# Designing a minibinder against a ComF family protein

The target is a ComF family protein from an Acidimicrobiales bacterium.

Target sequence: MLLPTCCVACGVVGPRLCGPCSRSLVPARPLPVPAGLDGCYALIDYAGTGRAVVSAVKFRHDRSLAAVLAPALARVLPSAEVARTPVITWCPTSGRRRRDRGYDQAEVLARAVGRSLGLPVHRLLRRGAGAPQTGRSAADRRRPLPLVARGRVPAQIVVVDDVCTTGATLEAAAAAVRGAGAARVIGLVLAATPPPRSAGRAQATSCASRQPLQAERA

Starting minibinder: MREAIEEAVRLVVEYLREEHGLDVELESVDVYRFSEDEASATLRFRSEDGSEAILAFYAKDGRVVYGNLQVREVEDGKVTQSFINLADLRR

The predicted pose of the binder on its target:
């Protein structure tokens, strides 16, 4: 190896996620279950160190980081769901992004989770044909491309993705697999965050505790 | 939401005492409301030995629906980390 490994969050030479940065990860804020899903589980909050972790998995082909996180991600899935022996699939990235990055990050996560749980992993979804990003308006480019099931699918499915914000991608995945035969669809994502406050609905509210809320762990 | 938080605190405190030998106290609560009947909460716990736990859960109509517990144990200066689905705490 010609280059030293560095922490994806702070840049210090050493493990891909150093001890202090690992301790700054915050569990995902659970969200209302997206439409069409029977449950949706996430490991970490999509902020601070969590954002850096997702970026590394997304853009830097960090299979070793994905492998380290997959057992933890697998454990947020309730044991009762594992006992249903679902098939694991993922929300595919576009063909353009896959070519640009050289891999599909959700696929890497899904396969690592499948290995951790001893469950089958299959490509059950594809992106439907969509307009090229070039020549589309900004609003059109923000809209996710359709997801389509690849033929018939099993009744019990876990859909893996890297980030959940609005839930739109998972909702599209759920609709596609239900239309193709799925009876129970569970979402499993590495990181999640509530929709932006400009959506006009959610407001953070802190409740009093026996100690002042003075220190957030970084 | 108060009742959901009180139930969640009891579950976590009991679980950590029984399964990890940790005596924790609730340090902080952060509530994020989605609507009048839907909210999530993040509860942070700390023990005297420096161990920590964070429970994050979603509640609807005053009832806990799902959540996840992260536990960081300190032993001999080393930190170990575990993640447990809230549904599995009730076993």
């Amino acid at each position: 190896m010609l280059l030293p490994t560095c922490c994806v969050a702070c840049g210090v030479v050493g493990p891909r996620l150093c001890g202090p940065c690992s301790r700054s990860l915050v569990p995902a804020r659970p969200l209302p279950v997206p439409a069409g899903l029977d449950g949706c589980y996430a490991l970490i909050d999509y902020a601070g160190t969590g954002r850096a972790v997702v970026s590394a998995v997304k853009f830097r082909h960090d299979r070793s980081l994905a492998a380290v996180l997959a057992p933890a991600l697998a454990r947020v899935l309730p044991s009762a769901e594992v006992a249903r022996t679902p098939v694991i699939t993922w929300c595919p990235t576009s063909g353009r992004r896959r070519r640009d990055r050289g891999y599909d990050q959700a696929e890497v996560l899904a396969r690592a989770v499948g290995r951790s749980l001893g469950l089958p992993v299959h490509r059950l979804l594809r992106r439907g044909a969509g307009a090229p990003q070039t020549g589309r308006s900004a609003a059109d480019r923000r809209r996710p491309l359709p997801l389509v099931a690849r033929g018939r699918v099993p009744a019990q499915i876990v859909v893996v993705d890297d980030v959940c914000t609005t839930g739109a991608t998972l909702e599209a995945a759920a609709a596609a697999v239900r239309g193709a035969g799925a009876a129970r669809v569970i979402g499993l994502v590495l990181a999640a965050t509530p929709p932006p406050r400009s959506a006009g609905r959610a407001q953070a509210t802190s409740c009093a505790s026996r100690q002042p809320l003075q220190a957030e762990r970084a | 939401m108060r009742e959901a938080i009180e139930e969640a605190v009891r579950l976590v405190v009991e679980y950590l005492r029984e399964e990890h030998g940790l005596d924790v106290e609730l340090e902080s609560v952060d509530v994020y409301r989605f609507s009048e009947d839907e909210a999530s909460a993040t509860l942070r716990f700390r023990s005297e030995d420096g161990s920590e736990a964070i429970l994050a859960f979603y509640a609807k109509d005053g009832r806990v629906v799902y959540g996840n517990l992260q536990v960081r144990e300190v032993e001999d200066g080393k930190v170990t980390q575990s993640f447990i689905n809230l549904a599995d705490l009730r076993r």

All structures and binding effects described here came from a computer model, with nothing measured in the lab.

## Across the binder's sheet

The first variant, Y32E/N68F, was predicted to bind much more weakly than the starting design. Tyr32, on binder strand 1, had rested against the target's Arg29 and Pro194, while Asn68, on strand 4, touched the target's Val76. The model could not place the variant reliably. Losing a flat ring at 32 or crowding position 68 could each be responsible.

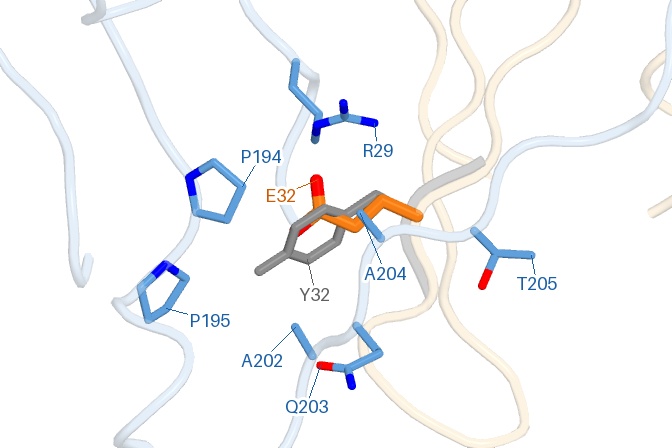
Y32E overlaid on the earlier pose near target Arg29 and Pro194, with the old side chain gray, the new one orange and target residues blue. Only one of the repeated predictions is pictured each time, with dashes for its possible hydrogen bonds; the text counts only contacts that most of the models share.

V29N/R72E also gave far weaker predicted binding. The binder's Val29 had no consistent target contact, but Arg72, on strand 4, had lain against the target's Arg23 and hydrogen-bonded to the backbone of Arg23 and Leu25. Glutamate cannot donate those bonds and would bring negative charge toward backbone carbonyls. With no dependable pose and Val29 changed too, that explanation remained tentative.

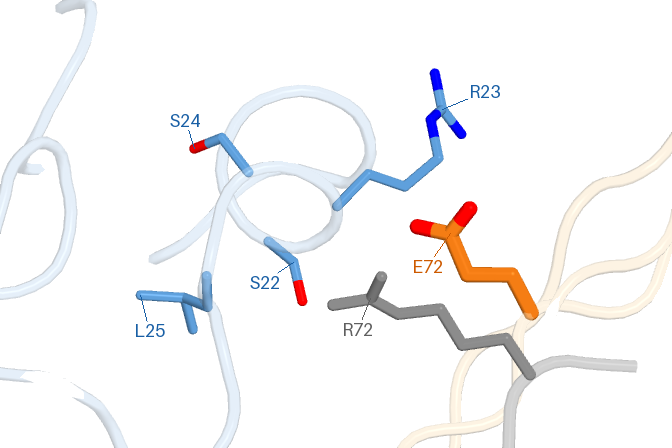
R72E beside target Ser22, Arg23, Ser24 and Leu25.

With S40F/Q70F, predicted binding again fell steeply. On strand 2, Phe40 kept the serine's contact with target Arg29 and Pro30 but lost its hydrogen bond to Arg29. On strand 4, Gln70 had touched target Pro27, and Phe70 reached Leu25, Val26, Leu43 and Ile44 as well. However, the binder moved, breaking the salt bridge from its Asp30 to target Arg29 and separating its Tyr32 from Pro194 and its Phe34 from Leu31. The added hydrophobic contact apparently came at the expense of the overall fit.

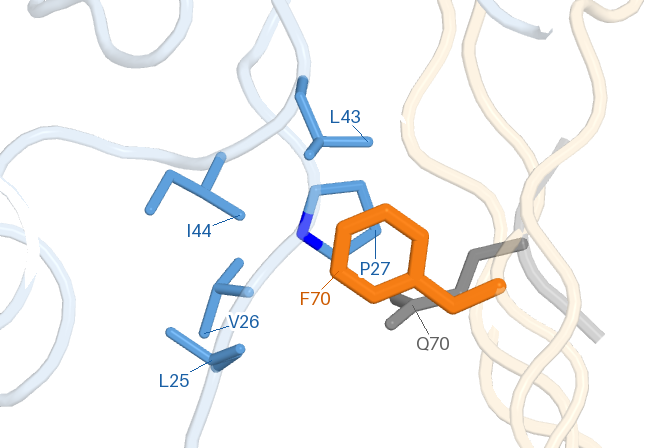
Q70F with target Leu25, Val26, Pro27, Leu43 and Ile44.

L26I/D30A, both on strand 1, was predicted to bind more weakly. The binder's Leu26 had been out of regular contact, and Ile26 only grazed target Ser209 and Arg210. Ala30 gave up the salt bridge to target Arg29 and merely brushed Thr205. The binder settled differently, gaining a backbone hydrogen bond from Phe34 to target Arg197 while its Tyr32 left Pro194 and its Ala56 left Pro30. The missing charge pair was a plausible cause.

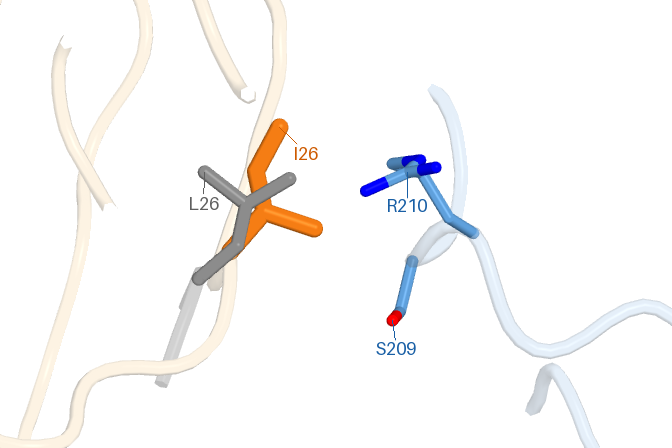
L26I near target Ser209 and Arg210.

## Strands 4 and 5

The single change N85S was predicted to bind more tightly and became the incumbent. Asn85, on binder strand 5, had touched target Val76 and Pro78 and hydrogen-bonded to the Val76 backbone. Serine kept only the Pro78 contact, and the binder repositioned. The contacts alone did not explain the gain, though a smaller side chain may have let the sheet sit more comfortably.

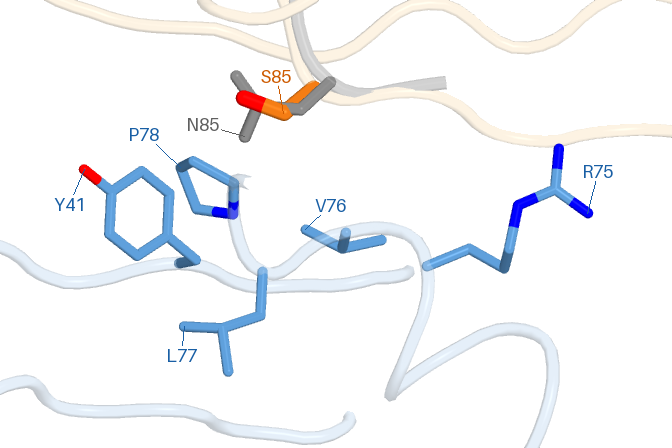
N85S with target Tyr41, Arg75, Val76, Leu77 and Pro78.

Against this new incumbent, R72Y/I84L was expected to bind much more weakly. Tyr72 lost the arginine's hold on target Arg23 and Leu25, and Leu84, on strand 5, lost a faint contact with target Arg75. The binder's Tyr66 did gain contact with Cys40. A rigid ring was probably a poor substitute for a flexible hydrogen-bond donor at 72.

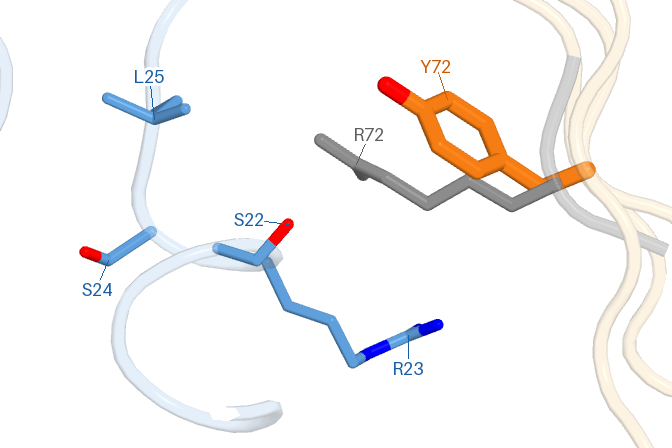
R72Y near target Ser22, Arg23, Ser24 and Leu25.

R72K/S82D tightened predicted binding, and both changes were carried forward. Lys72 preserved the contact and backbone hydrogen bond with target Arg23. It let go of the Leu25 backbone, which the binder's Gln70 bonded to instead. On strand 5, where Ser82 had made no lasting contact, Asp82 formed a salt bridge with target Arg75. Keeping a donor while adding a charge pair made chemical sense, although the two contributions could not be separated.

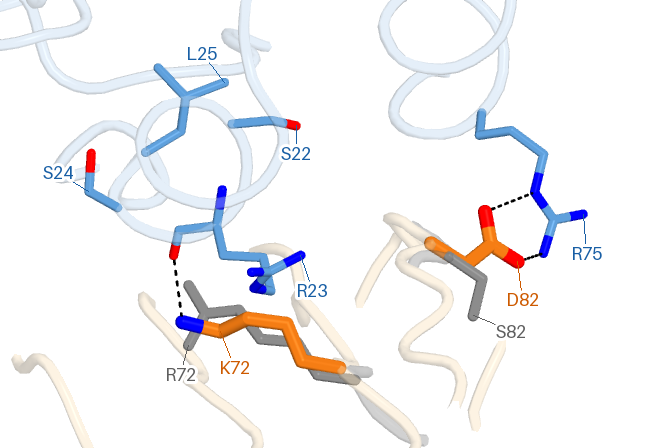
R72K and S82D with target Arg23, Leu25 and Arg75.

For F83Q alone, the prediction was far weaker binding. Phe83, on strand 5, had leaned against target Leu43 while its backbone hydrogen-bonded with Arg75. No trustworthy pose emerged with glutamine. Since it retains the same backbone groups, the likely problem was replacing a hydrophobic ring with a polar side chain beside Leu43.

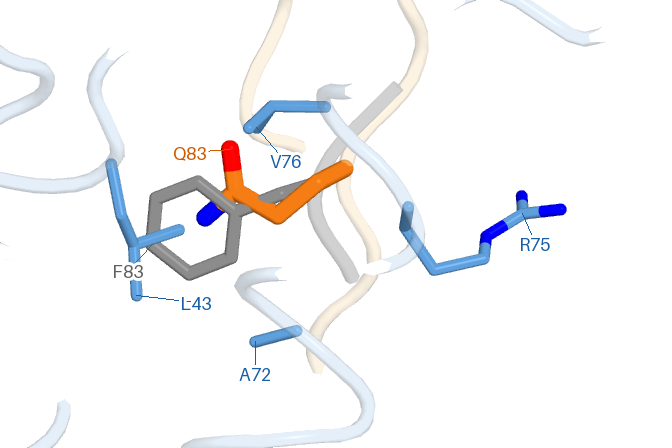
F83Q overlaid on the earlier pose near target Leu43, Ala72, Arg75 and Val76.

N68T/F83W was predicted to bind more tightly and took over as the incumbent. Thr68 stayed against target Val76 but dropped a hydrogen bond that Asn68 had by then formed with the Ala42 backbone. Trp83 kept the Leu43 contact and the backbone bond with Arg75, and extended to target Val26, Pro27, Ile44 and Ala72. The larger indole seemed to cover this hydrophobic patch more fully, though threonine may have helped too.

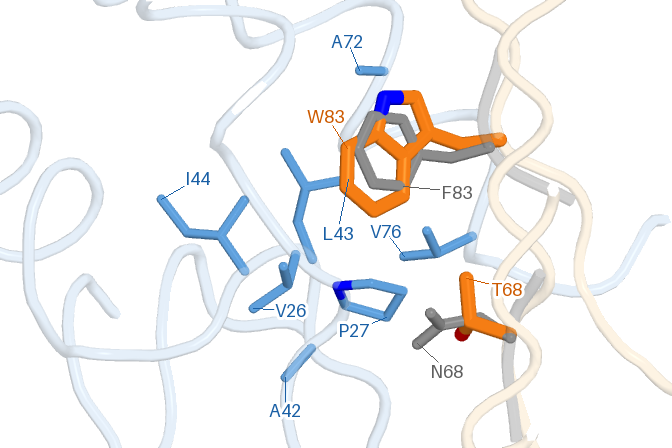
F83W and N68T with target Val26, Pro27, Ala42, Leu43, Ile44, Ala72 and Val76.

## Around the target's Arg29, Pro32 and Val76

F34V/T68F sharply weakened predicted binding. The binder's Phe34, on strand 1, had covered target Leu31 and Pro32, and its Thr68 had met Val76. The variant's placement was too uncertain to read new contacts. Valine may have been too short at 34, or phenylalanine too bulky at 68. Both variants containing Phe68 lacked a reliable pose, but each also removed an aromatic residue elsewhere.

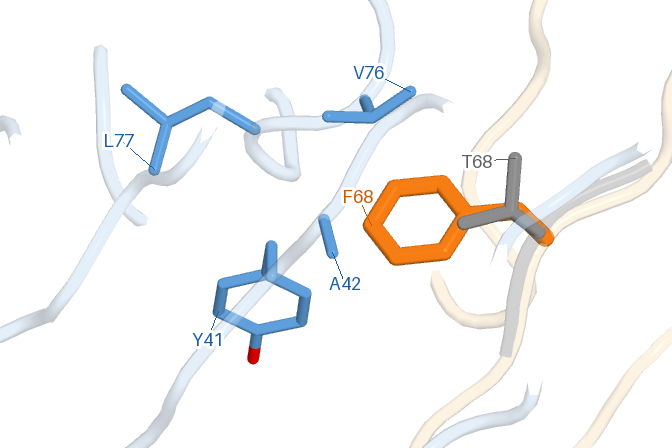
T68F overlaid on the earlier pose near target Tyr41, Ala42, Val76 and Leu77.

The model expected D30H/Y32L to bind more weakly than the incumbent. His30 traded the salt bridge with target Arg29 for contact with Ala204, and Leu32 left Arg29 and Pro194 for Ala202. The binder's Val31 gained a backbone hydrogen bond with Gln203, while its Tyr66 lost one to Cys40. These contacts with the target's C-terminal stretch seemingly could not replace an acid and a ring around Arg29.

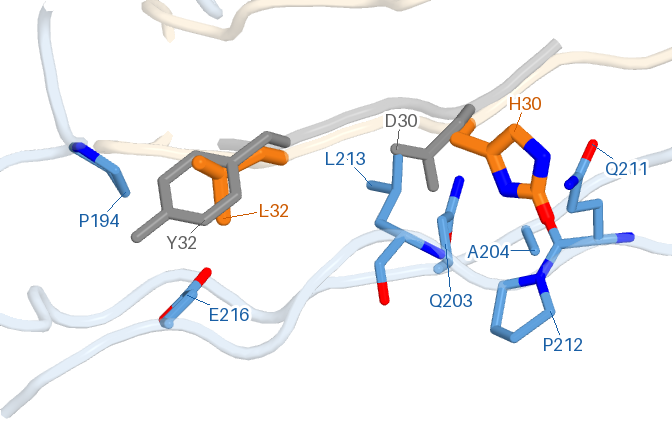
Y32L and D30H near target Pro194, Gln203 and Ala204.

Y58V/S85V brought a large drop in predicted affinity. On strand 3, Tyr58 had reached target Leu31 and Pro32, whereas Val58 touched only Pro30. Ser85 had come to contact both target Val76 and Pro78, and Val85 retained just Val76. As the binder slid, its Asp30 lost the Arg29 salt bridge, its Ala56 left Pro30, and its Tyr66 lost the bond to Cys40. Either the missing ring or the branched side chain at 85 could have unseated the sheet.

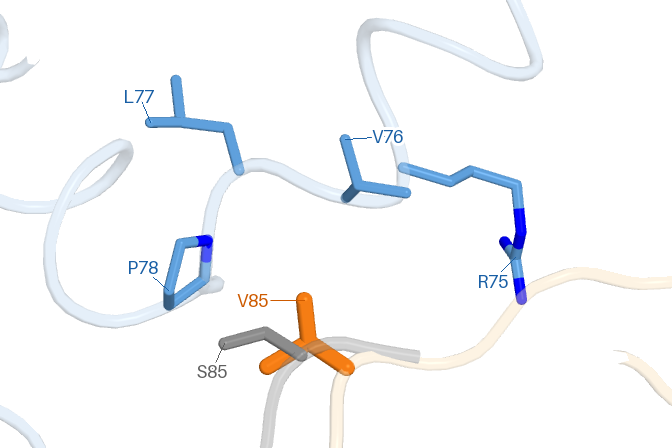
S85V with target Arg75, Val76, Leu77 and Pro78.

## The rim and the hydrophobic patch

S28D left predicted binding essentially unchanged, and the incumbent stayed. Neither serine nor aspartate at this strand 1 position held a contact with the target, so the added charge presumably had no partner.

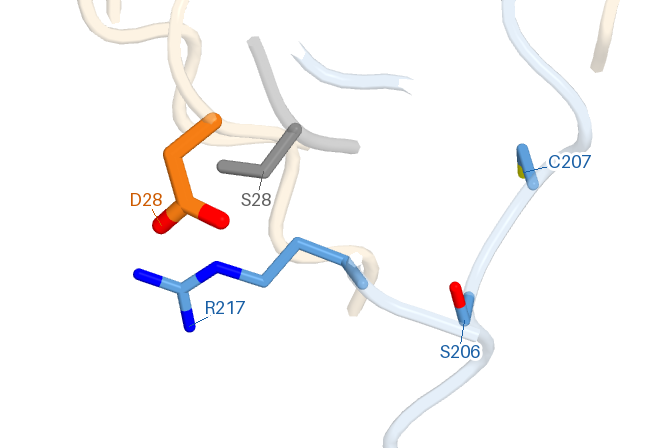
S28D near target Ser206, Cys207 and Arg217.

Weaker binding was predicted for W83F/D88N. Phe83 still met target Pro27 and Leu43 but lost Val26, Ile44, Ala72 and the backbone bond with Arg75. In the loop after strand 5, Asn88 preserved the aspartate's hydrogen bonding to target Ser79, with less packing. The smaller ring was the likelier cause, consistent with the earlier variants at 83, although the charge at 88 also changed.

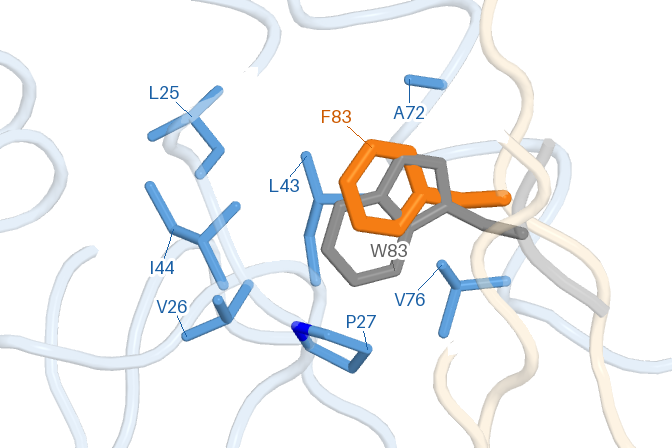
W83F with target Val26, Pro27, Leu43, Ile44 and Ala72.

E27R/V65K was predicted to bind about as tightly as the incumbent and was not kept. The binder's Glu27, on strand 1, had only skimmed target Cys207, and Arg27 found no regular partner. Position 65, on strand 4, stayed out of contact with either side chain. The binder's Tyr66 lost its hydrogen bond to Cys40 at no evident cost.

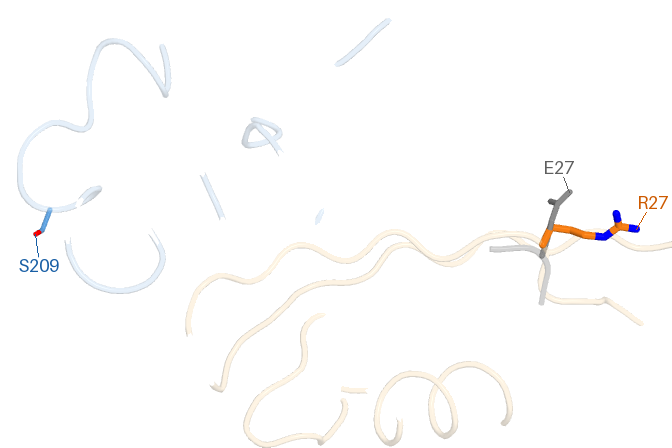
E27R near target Ser209.

## What the target wants

The best design combined N68T, R72K, S82D, F83W and N85S. It had a confidently modelled interface and was predicted to bind much more tightly than the start.

Final sequence: MREAIEEAVRLVVEYLREEHGLDVELESVDVYRFSEDEASATLRFRSEDGSEAILAFYAKDGRVVYGTLQVKEVEDGKVTQDWISLADLRR

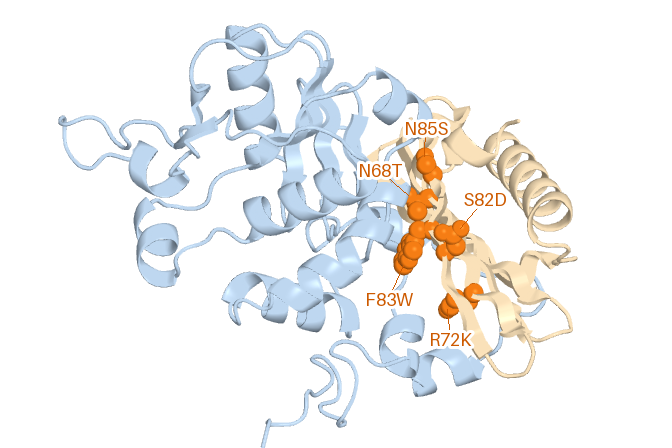
The final complex, with the target pale blue, the binder pale orange and side chains that differ from the start as orange spheres.

The predictions favored a large aromatic at binder position 83, with tryptophan covering the target's patch around Val26, Pro27, Leu43, Ile44 and Ala72. They also favored keeping rings along the target's proline-rich loop: Tyr32 against Arg29 and Pro194, and Phe34 and Tyr58 against Leu31 and Pro32. The binder's Tyr66 lay along the same loop but was never varied.

Around these, the preferred design paired binder Asp30 with target Arg29 and binder Asp82 with target Arg75. It had a flexible, positive donor at 72 for the target's Arg23 backbone, and small polar side chains at 68 and 85 beside target Val76. Binder positions 27, 28 and 65 appeared tolerant of changes in charge.

The predictions argued most directly against glutamine in place of the ring at 83. Less certainly, because those changes came in pairs, they discouraged removing the acid at 30, replacing the rings at 32, 34 or 58, putting glutamate or tyrosine at 72, using valine at 85, and adding phenylalanine at 40, 68 or 70.